Q: The target is a bacterial DUF1841 family protein, with this sequence: MSDSKKRNPQKPYKGVSSALVEGEHSPALQAVLLEAVDNQIAHLNPPEVKATFDRLRSEGFSEEDARRLIGAILVSEVFDILKNDEPYNEARYVAALNRLPKMPWD

The starting minibinder is: QKKEEEEEEDEKLIEKFLKMAEKGQNPRFKFIEKLMSKEQIKRLLKALMEEGGSDEFRAILKKAIEEEEKQ

This is the structural model for those sequences.
């Protein structure tokens, strides 16, 4: 019996990203995030997004789950930029992508 | 009603943010062209205003605008 099934309090800085992974979000939010992920993959911008998508697929994640995981990182990055007065840092985004399926708040 | 006034204020807030970010003077906002198109950012911000906890998000966006105006 896994203890991970018990509902744990969420960390303050993961609300929207966690809701995306858990499917507790509006359809409009999901649509725009997945669109952005698809565009990043198609344009290799940054190329690590497509690499991460391909890796997650090879590890057994469905196309939809792989896109949602990447979308959660994307929205988390946007939130951090707006909330913390920090510029976009591509290396930080890429590092978070490389840790998937582990989320930054895990 | 108040909900309609709030939505008009949200729209103005989003447009003000996008206009400010479009100037391209603060590297903080370069993510708009790097990660998402301007159109996608507009849709994202609208969707975030719709989510639970949206008052916190509005405060974050207002603060970002104010800090940029103070420069």
């Amino acid at each position: 019996m896994s203890d991970s099934k018990k509902r744990n309090p969420q960390k303050p800085y993961k609300g929207v990203s966690s809701a995306l992974v858990e499917g507790e979000h509006s359809p409009a939010l999901q649509a725009v995030l997945l669109e952005a992920v698809d565009n990043q993959i198609a344009h290799l911008n940054p190329p690590e997004v497509k690499a991460t998508f391909d890796r997650l697929r090879s590890e057994g994640f469905s196309e939809e789950d792989a896109r949602r995981l990447i979308g959660a990182i994307l929205v988390s990055e946007v939130f951090d930029i707006l909330k913390n007065d920090e510029p976009y840092n591509e290396a930080r985004y890429v590092a978070a992508l490389n840790r998937l399926p582990k989320m930054p708040w895990d | 009603q108040k909900k309609e006034e709030e939505e008009e204020e949200d729209e103005k807030l989003i447009e003000k943010f996008l206009k400010m970010a479009e100037k391209g003077q603060n590297p903080r906002f370069k993510f708009i062209e790097k990660l998402m198109s301007k159109e996608q950012i507009k849709r994202l911000l609208k969707a975030l205003m719709e989510e639970g906890g949206s008052d916190e998000f509005r405060a974050i966006l207002k603060k970002a605008i104010e800090e940029e105006e103070k420069q």

Where do they meet?

A: Mostly on target helices, where L29, V32, V78, F79, I81 and L82 offer a hydrophobic surface. Around it lie target S26, the acidic E35 and a loop running from D85 to Y88. The structures and outcomes described here are all computed predictions, not measurements.

Q: How would you characterise binding with the binder swaps R28L and E33S?

A: Impaired, by prediction. In binder helix 2, R28 forms a salt bridge with target D85 and hydrogen bonds to the backbone of target I81 and L82. Leucine offers only hydrophobic contact, a likely cost, while position 33 makes no lasting contact either way. The starting sequence remains the working design.

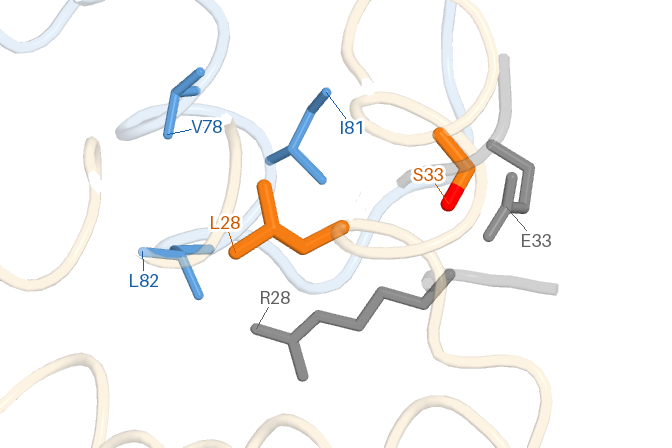
R28L and E33S near target V78, I81 and L82, with the old binder overlaid on the new pose, old side chains gray, new ones orange and target residues blue. In every panel, a dashed line is a polar contact in that particular model; the description keeps to bonds found in a majority of the models.

Q: In what direction, if any, would R28L, F31Y, E50S and E51G move binding?

A: In neither; predicted binding stays about level, and the working design stands. R28's polar bonds go, as do the hydrogen bonds from binder loop residue E51 to target S26. Position 50 stays clear of the target. Y31 trades target V78 and Y88 for E86 and P87, which might offset the losses.

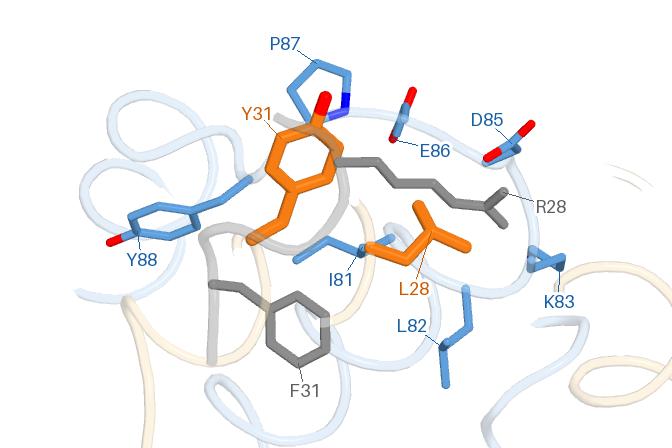
R28L and F31Y beside target I81, L82 and the D85 to Y88 loop.

Q: What's the verdict on L44A with A47N?

A: Strongly unfavourable in the prediction, so both are dropped. From binder helix 3, L44 rests against target V32, L33 and V78, whereas alanine only grazes L29 and V32. N47 keeps the contacts with target A28 and L29, making lost hydrophobic bulk at 44 the likelier cause.

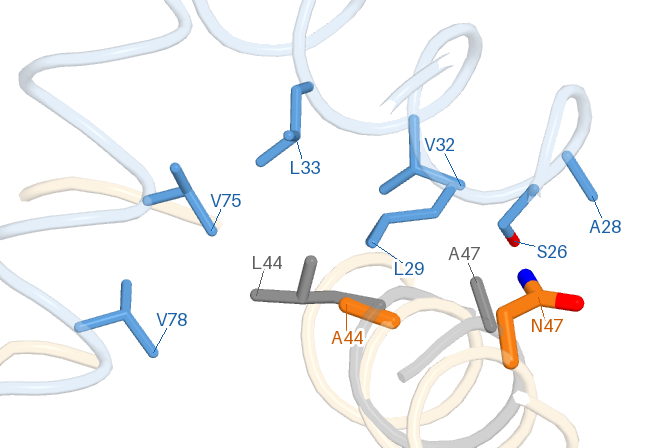
L44A and A47N facing target A28, L29, V32, L33 and V78.

Q: Do R43Q, E51L, F57Y and E67Q together improve or worsen binding?

A: They worsen predicted binding and aren't kept. Q43 cannot maintain the salt bridge to target E35, nor L51 the hydrogen bonds to target S26. In binder helix 4, Y57 adds contact with target V16 and Q67 removes a negative charge near target D85, but apparently neither makes up the difference.

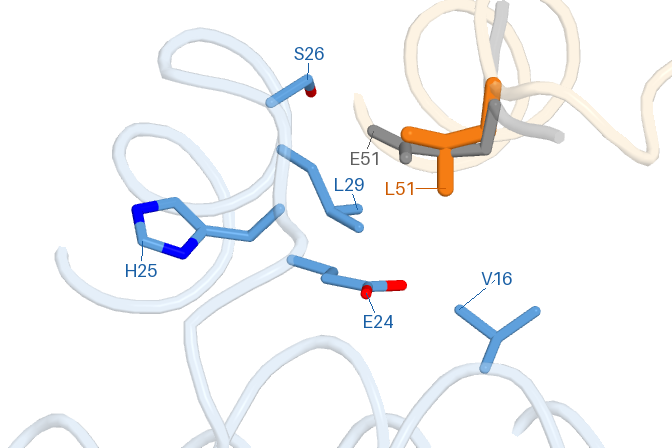
E51L near target H25, S26 and L29.

Q: Do F31W, I32L, G52E and G53H cost us anything?

A: No, they gain predicted binding, and this variant becomes the working design. W31 lies against target I81, P87 and Y88, giving up V78. L32 now reaches target V78 and I81, where isoleucine had no stable contact. Loop positions 52 and 53 stay off the target, so fuller hydrophobic coverage by helix 2 is a plausible explanation.

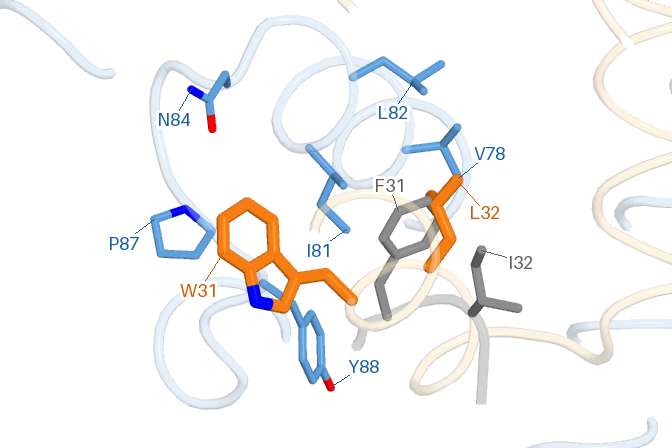
F31W and I32L against target V78, I81, P87 and Y88.

Q: How does binding fare with L35N and E67N?

A: It is predicted to weaken, so neither carries forward. Binder L35 nestles against target E77, Y88 and Y93. Asparagine instead hydrogen bonds to target N39 and N45, the binder shifts, and its R28 loses the backbone bonds. N67 only brushes target D85. The aromatic patch seems to prefer a nonpolar partner.

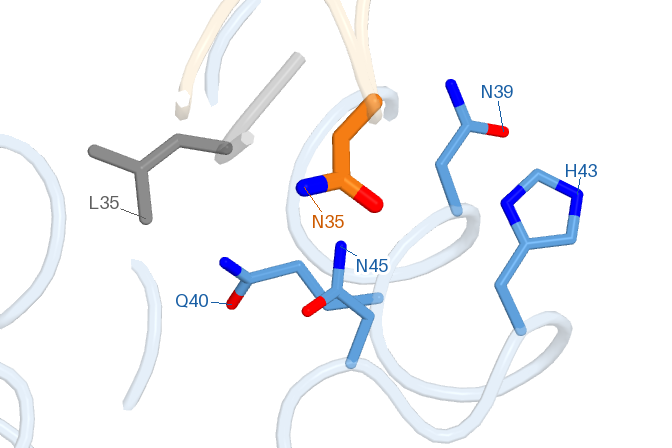
L35N near target N39, Q40 and N45, with the old binder overlaid on the new pose.

Q: Which way would P27R and L48I move binding?

A: Sharply upward in the prediction, and both join the working design. In helix 2, proline has no lasting target contact, while R27 forms a salt bridge with target D85 alongside binder R28. I48 keeps target F79 but lets go of L29. The added charge pairing looks the likelier benefit, though the swaps aren't tested separately.

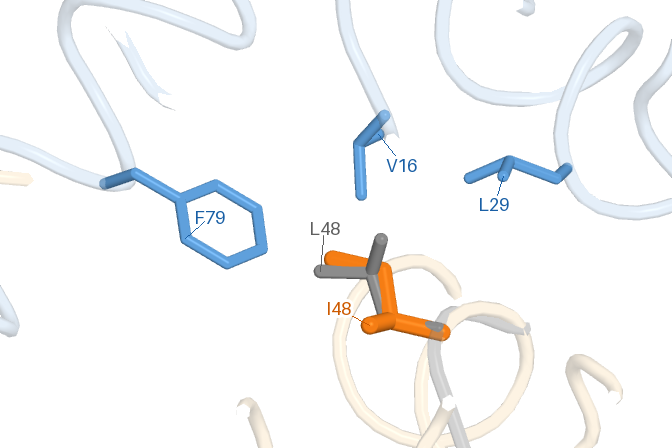
L48I near target V16, L29 and F79.

Q: And the verdict on R28N, L35Q, F57Y and E68Y?

A: Very unfavourable, with much weaker predicted binding, so the working design stays. The binder shifts, and both its salt bridges to target D85 vanish. Q35 leaves target Y88 and Y93, Y57 exchanges target L82 for V16, and Y68 touches nothing steadily. N28 finds backbone hydrogen bonds in the target loop, seemingly a poor substitute.

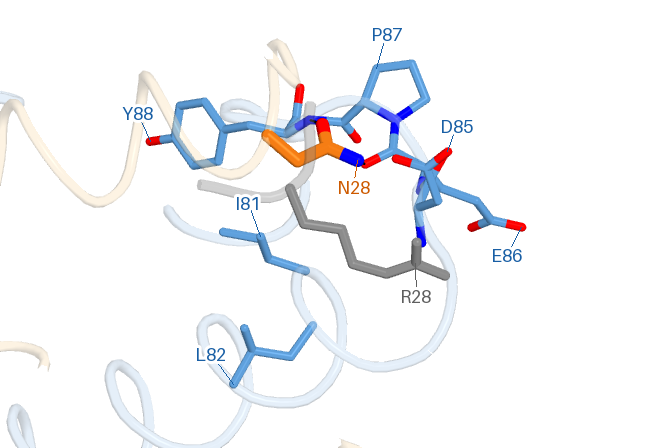
R28N beside target I81, D85, E86, P87 and Y88.

Q: Can you tell me whether R27L, Q40N, R43Y and E51R help or hurt?

A: They hurt predicted binding greatly and are discarded. L27 loses the salt bridge to target D85. N40 and Y43 lose a hydrogen bond and a salt bridge, respectively, to target E35, and R51 only skims target S26. Both acidic target residues lose partners, which could explain the size of the drop.

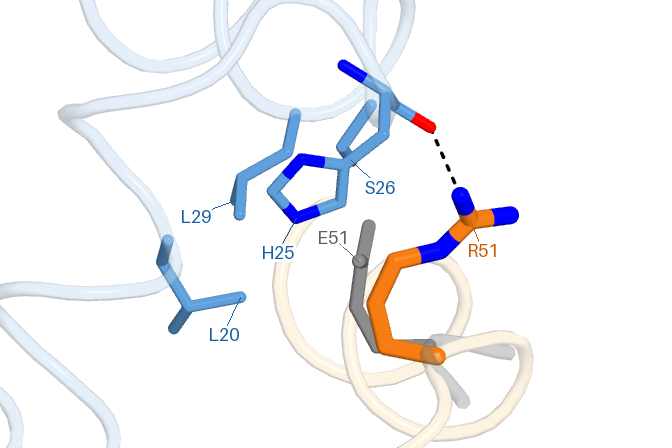
E51R near target H25, S26 and L29.

Q: Is there any cost to L32I, K34E, A47N and E51Q?

A: Little or none; predicted binding holds, and the working design is unchanged. I32 still covers target V78, I81 and L82, E34 still meets target Y88, and N47 keeps target A28 and L29. Q51 gives up the target S26 bonds, suggesting they are dispensable. Tolerance of A47N here also points to L44A as the earlier problem.

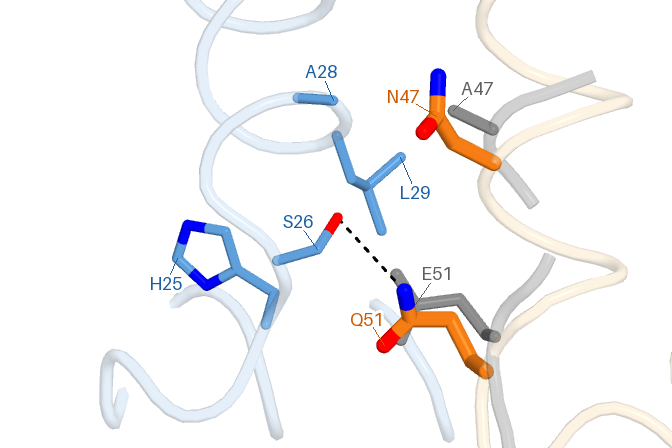
E51Q and A47N near target H25, S26, A28 and L29.

Q: How would you describe the outcome of R43V, L45Y, E51Y and I60D?

A: Severely impaired predicted binding, so none is retained. In helix 4, I60 sits against target F79, L82 and K83; the charged aspartate, ill suited to that largely oily patch, loses them all. V43 drops the bridge to target E35, and Y51 the bonds to target S26. Y45's closer contact with target L82 apparently cannot compensate.

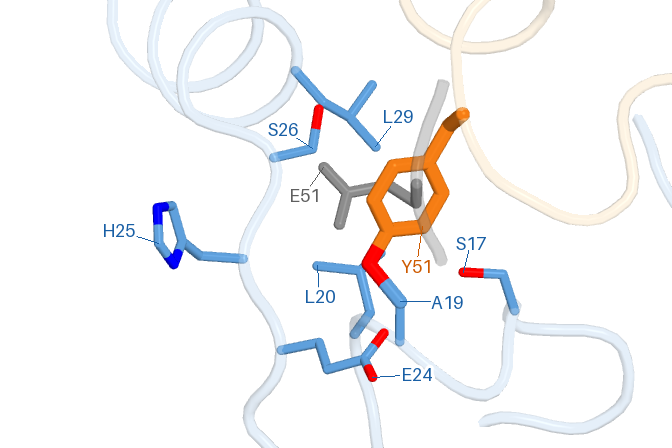
E51Y near target H25, S26 and L29.

Q: Where would Q25E with R28L take binding?

A: Steeply downward, as modelled, and the pair is set aside. Binder loop position 25 has no stable contact either way. L28 still touches target I81, L82 and D85 but makes none of arginine's polar bonds. That is the probable cost, although E25's added negative charge might matter too.

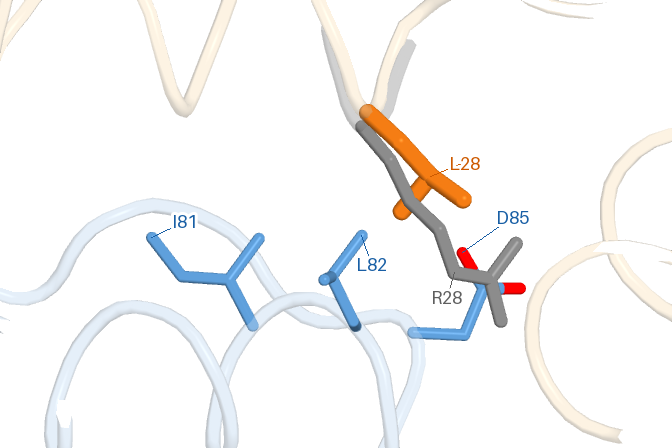
R28L against target I81, L82 and D85.

Q: What's the call on W31S, Q40L, E56L and F57D?

A: Unfavourable: predicted binding is weaker, and we keep the working design. S31 hydrogen bonds to the backbone of target Y88 but loses tryptophan's contact with D85 and E86. L40 cannot hydrogen bond to target E35, L56 leaves target Y13, and D57 loses target L82 while placing a charge beside F79. Any of these could contribute.

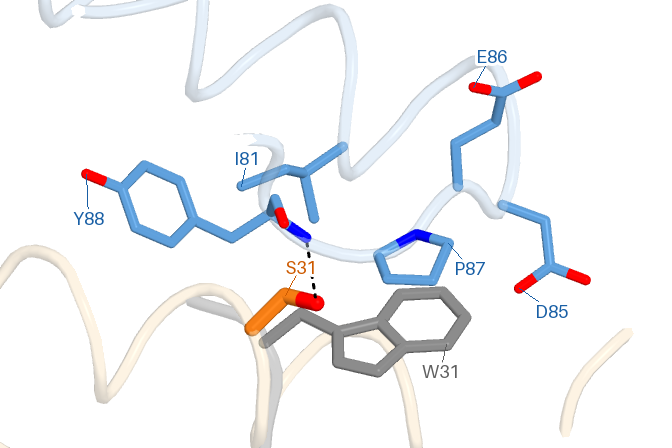
W31S beside target I81 and the D85 to Y88 loop.

Q: Is binding better or worse with Q1N, R28L, E51G and S54G?

A: Far worse, by prediction, so these go no further. Binder positions 1 and 54 stay off the target. R28's polar bonds and E51's contacts disappear, and the binder shifts, taking its W31 away from the target loop. R28L and E51G appeared together in a neutral variant earlier, so their effect seems to depend on the surrounding sequence.

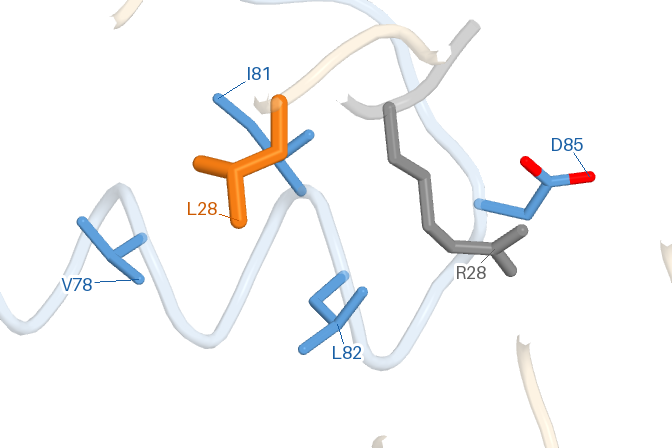
R28L near target V78, I81, L82 and D85.

Q: Would Q40H and A64I cost any binding?

A: Yes, a great deal in the prediction, and both are left out. H40 keeps the hydrogen bond to target E35 but loses A36. I64 presses on target L82, which alanine only grazes, and binder R28 loses its bond to the target I81 backbone. Crowding is possible, but the contacts don't explain so large a loss.

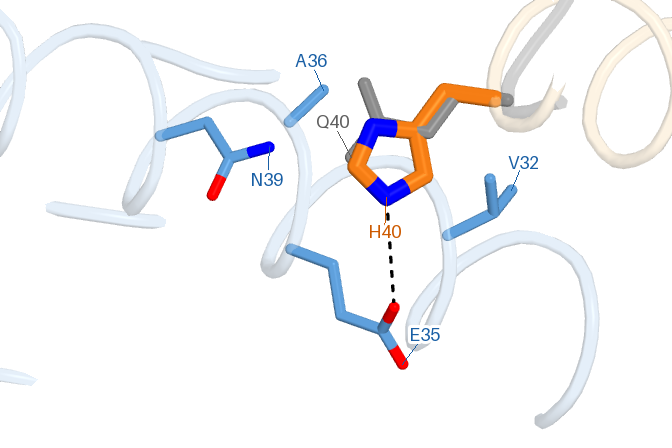
Q40H near target V32, E35 and A36.

Q: What becomes of binding with F17W, K34H, L44V and A47T?

A: It is heavily impaired in the prediction, so these aren't adopted. W17, in binder helix 1, still meets target L82, while H34 and T47 also keep their partners. The shorter V44 touches target L29 and V32 but no longer L33 or V78. As with alanine, insufficient reach at 44 is a reasonable suspect.

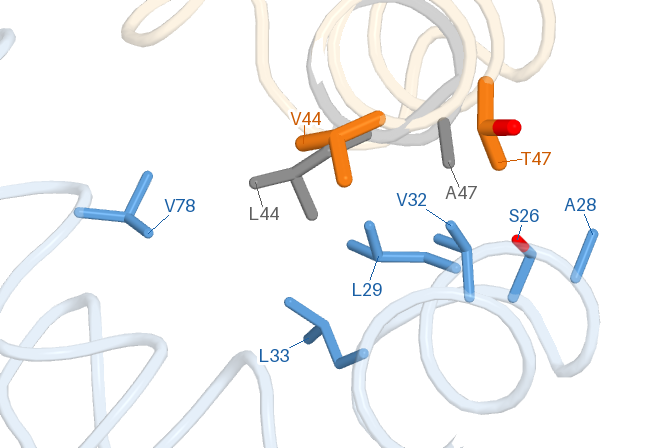
L44V and A47T facing target A28, L29, V32, L33 and V78.

Q: Which design comes out best overall?

A: The one carrying P27R, F31W, I32L, L48I, G52E and G53H, with a confidently modelled interface and far better predicted binding than the start: QKKEEEEEEDEKLIEKFLKMAEKGQNRRFKWLEKLMSKEQIKRLLKAIMEEEHSDEFRAILKKAIEEEEKQ

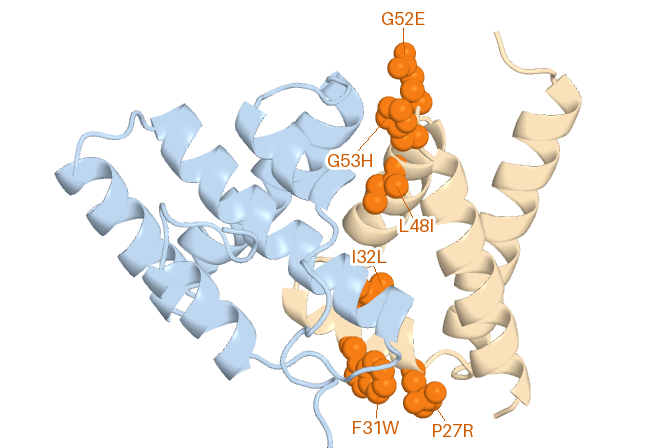
The whole final complex, with the target pale blue, the binder pale orange and the changed side chains as orange spheres.

Q: So what does this target want from a binder?

A: The predictions favor a hydrophobic centre with polar partners at its edges, though grouped swaps leave individual credit uncertain. They favor binder L44 against target V32, L33 and V78, leucine or isoleucine at 32 over V78 and I81, and F57 and I60 on F79 and L82. A large aromatic at binder 31 suits the target loop around P87, and L35 suits target Y88 and Y93.

At the edges, they favor binder R27 and R28 at target D85, and binder Q40 and R43 at target E35. Binder positions 34, 47 and 51 appear more forgiving. They weigh against shortening L44, putting polar side chains at 35 or acidic ones at 57 and 60, and trading the arginines for uncharged residues.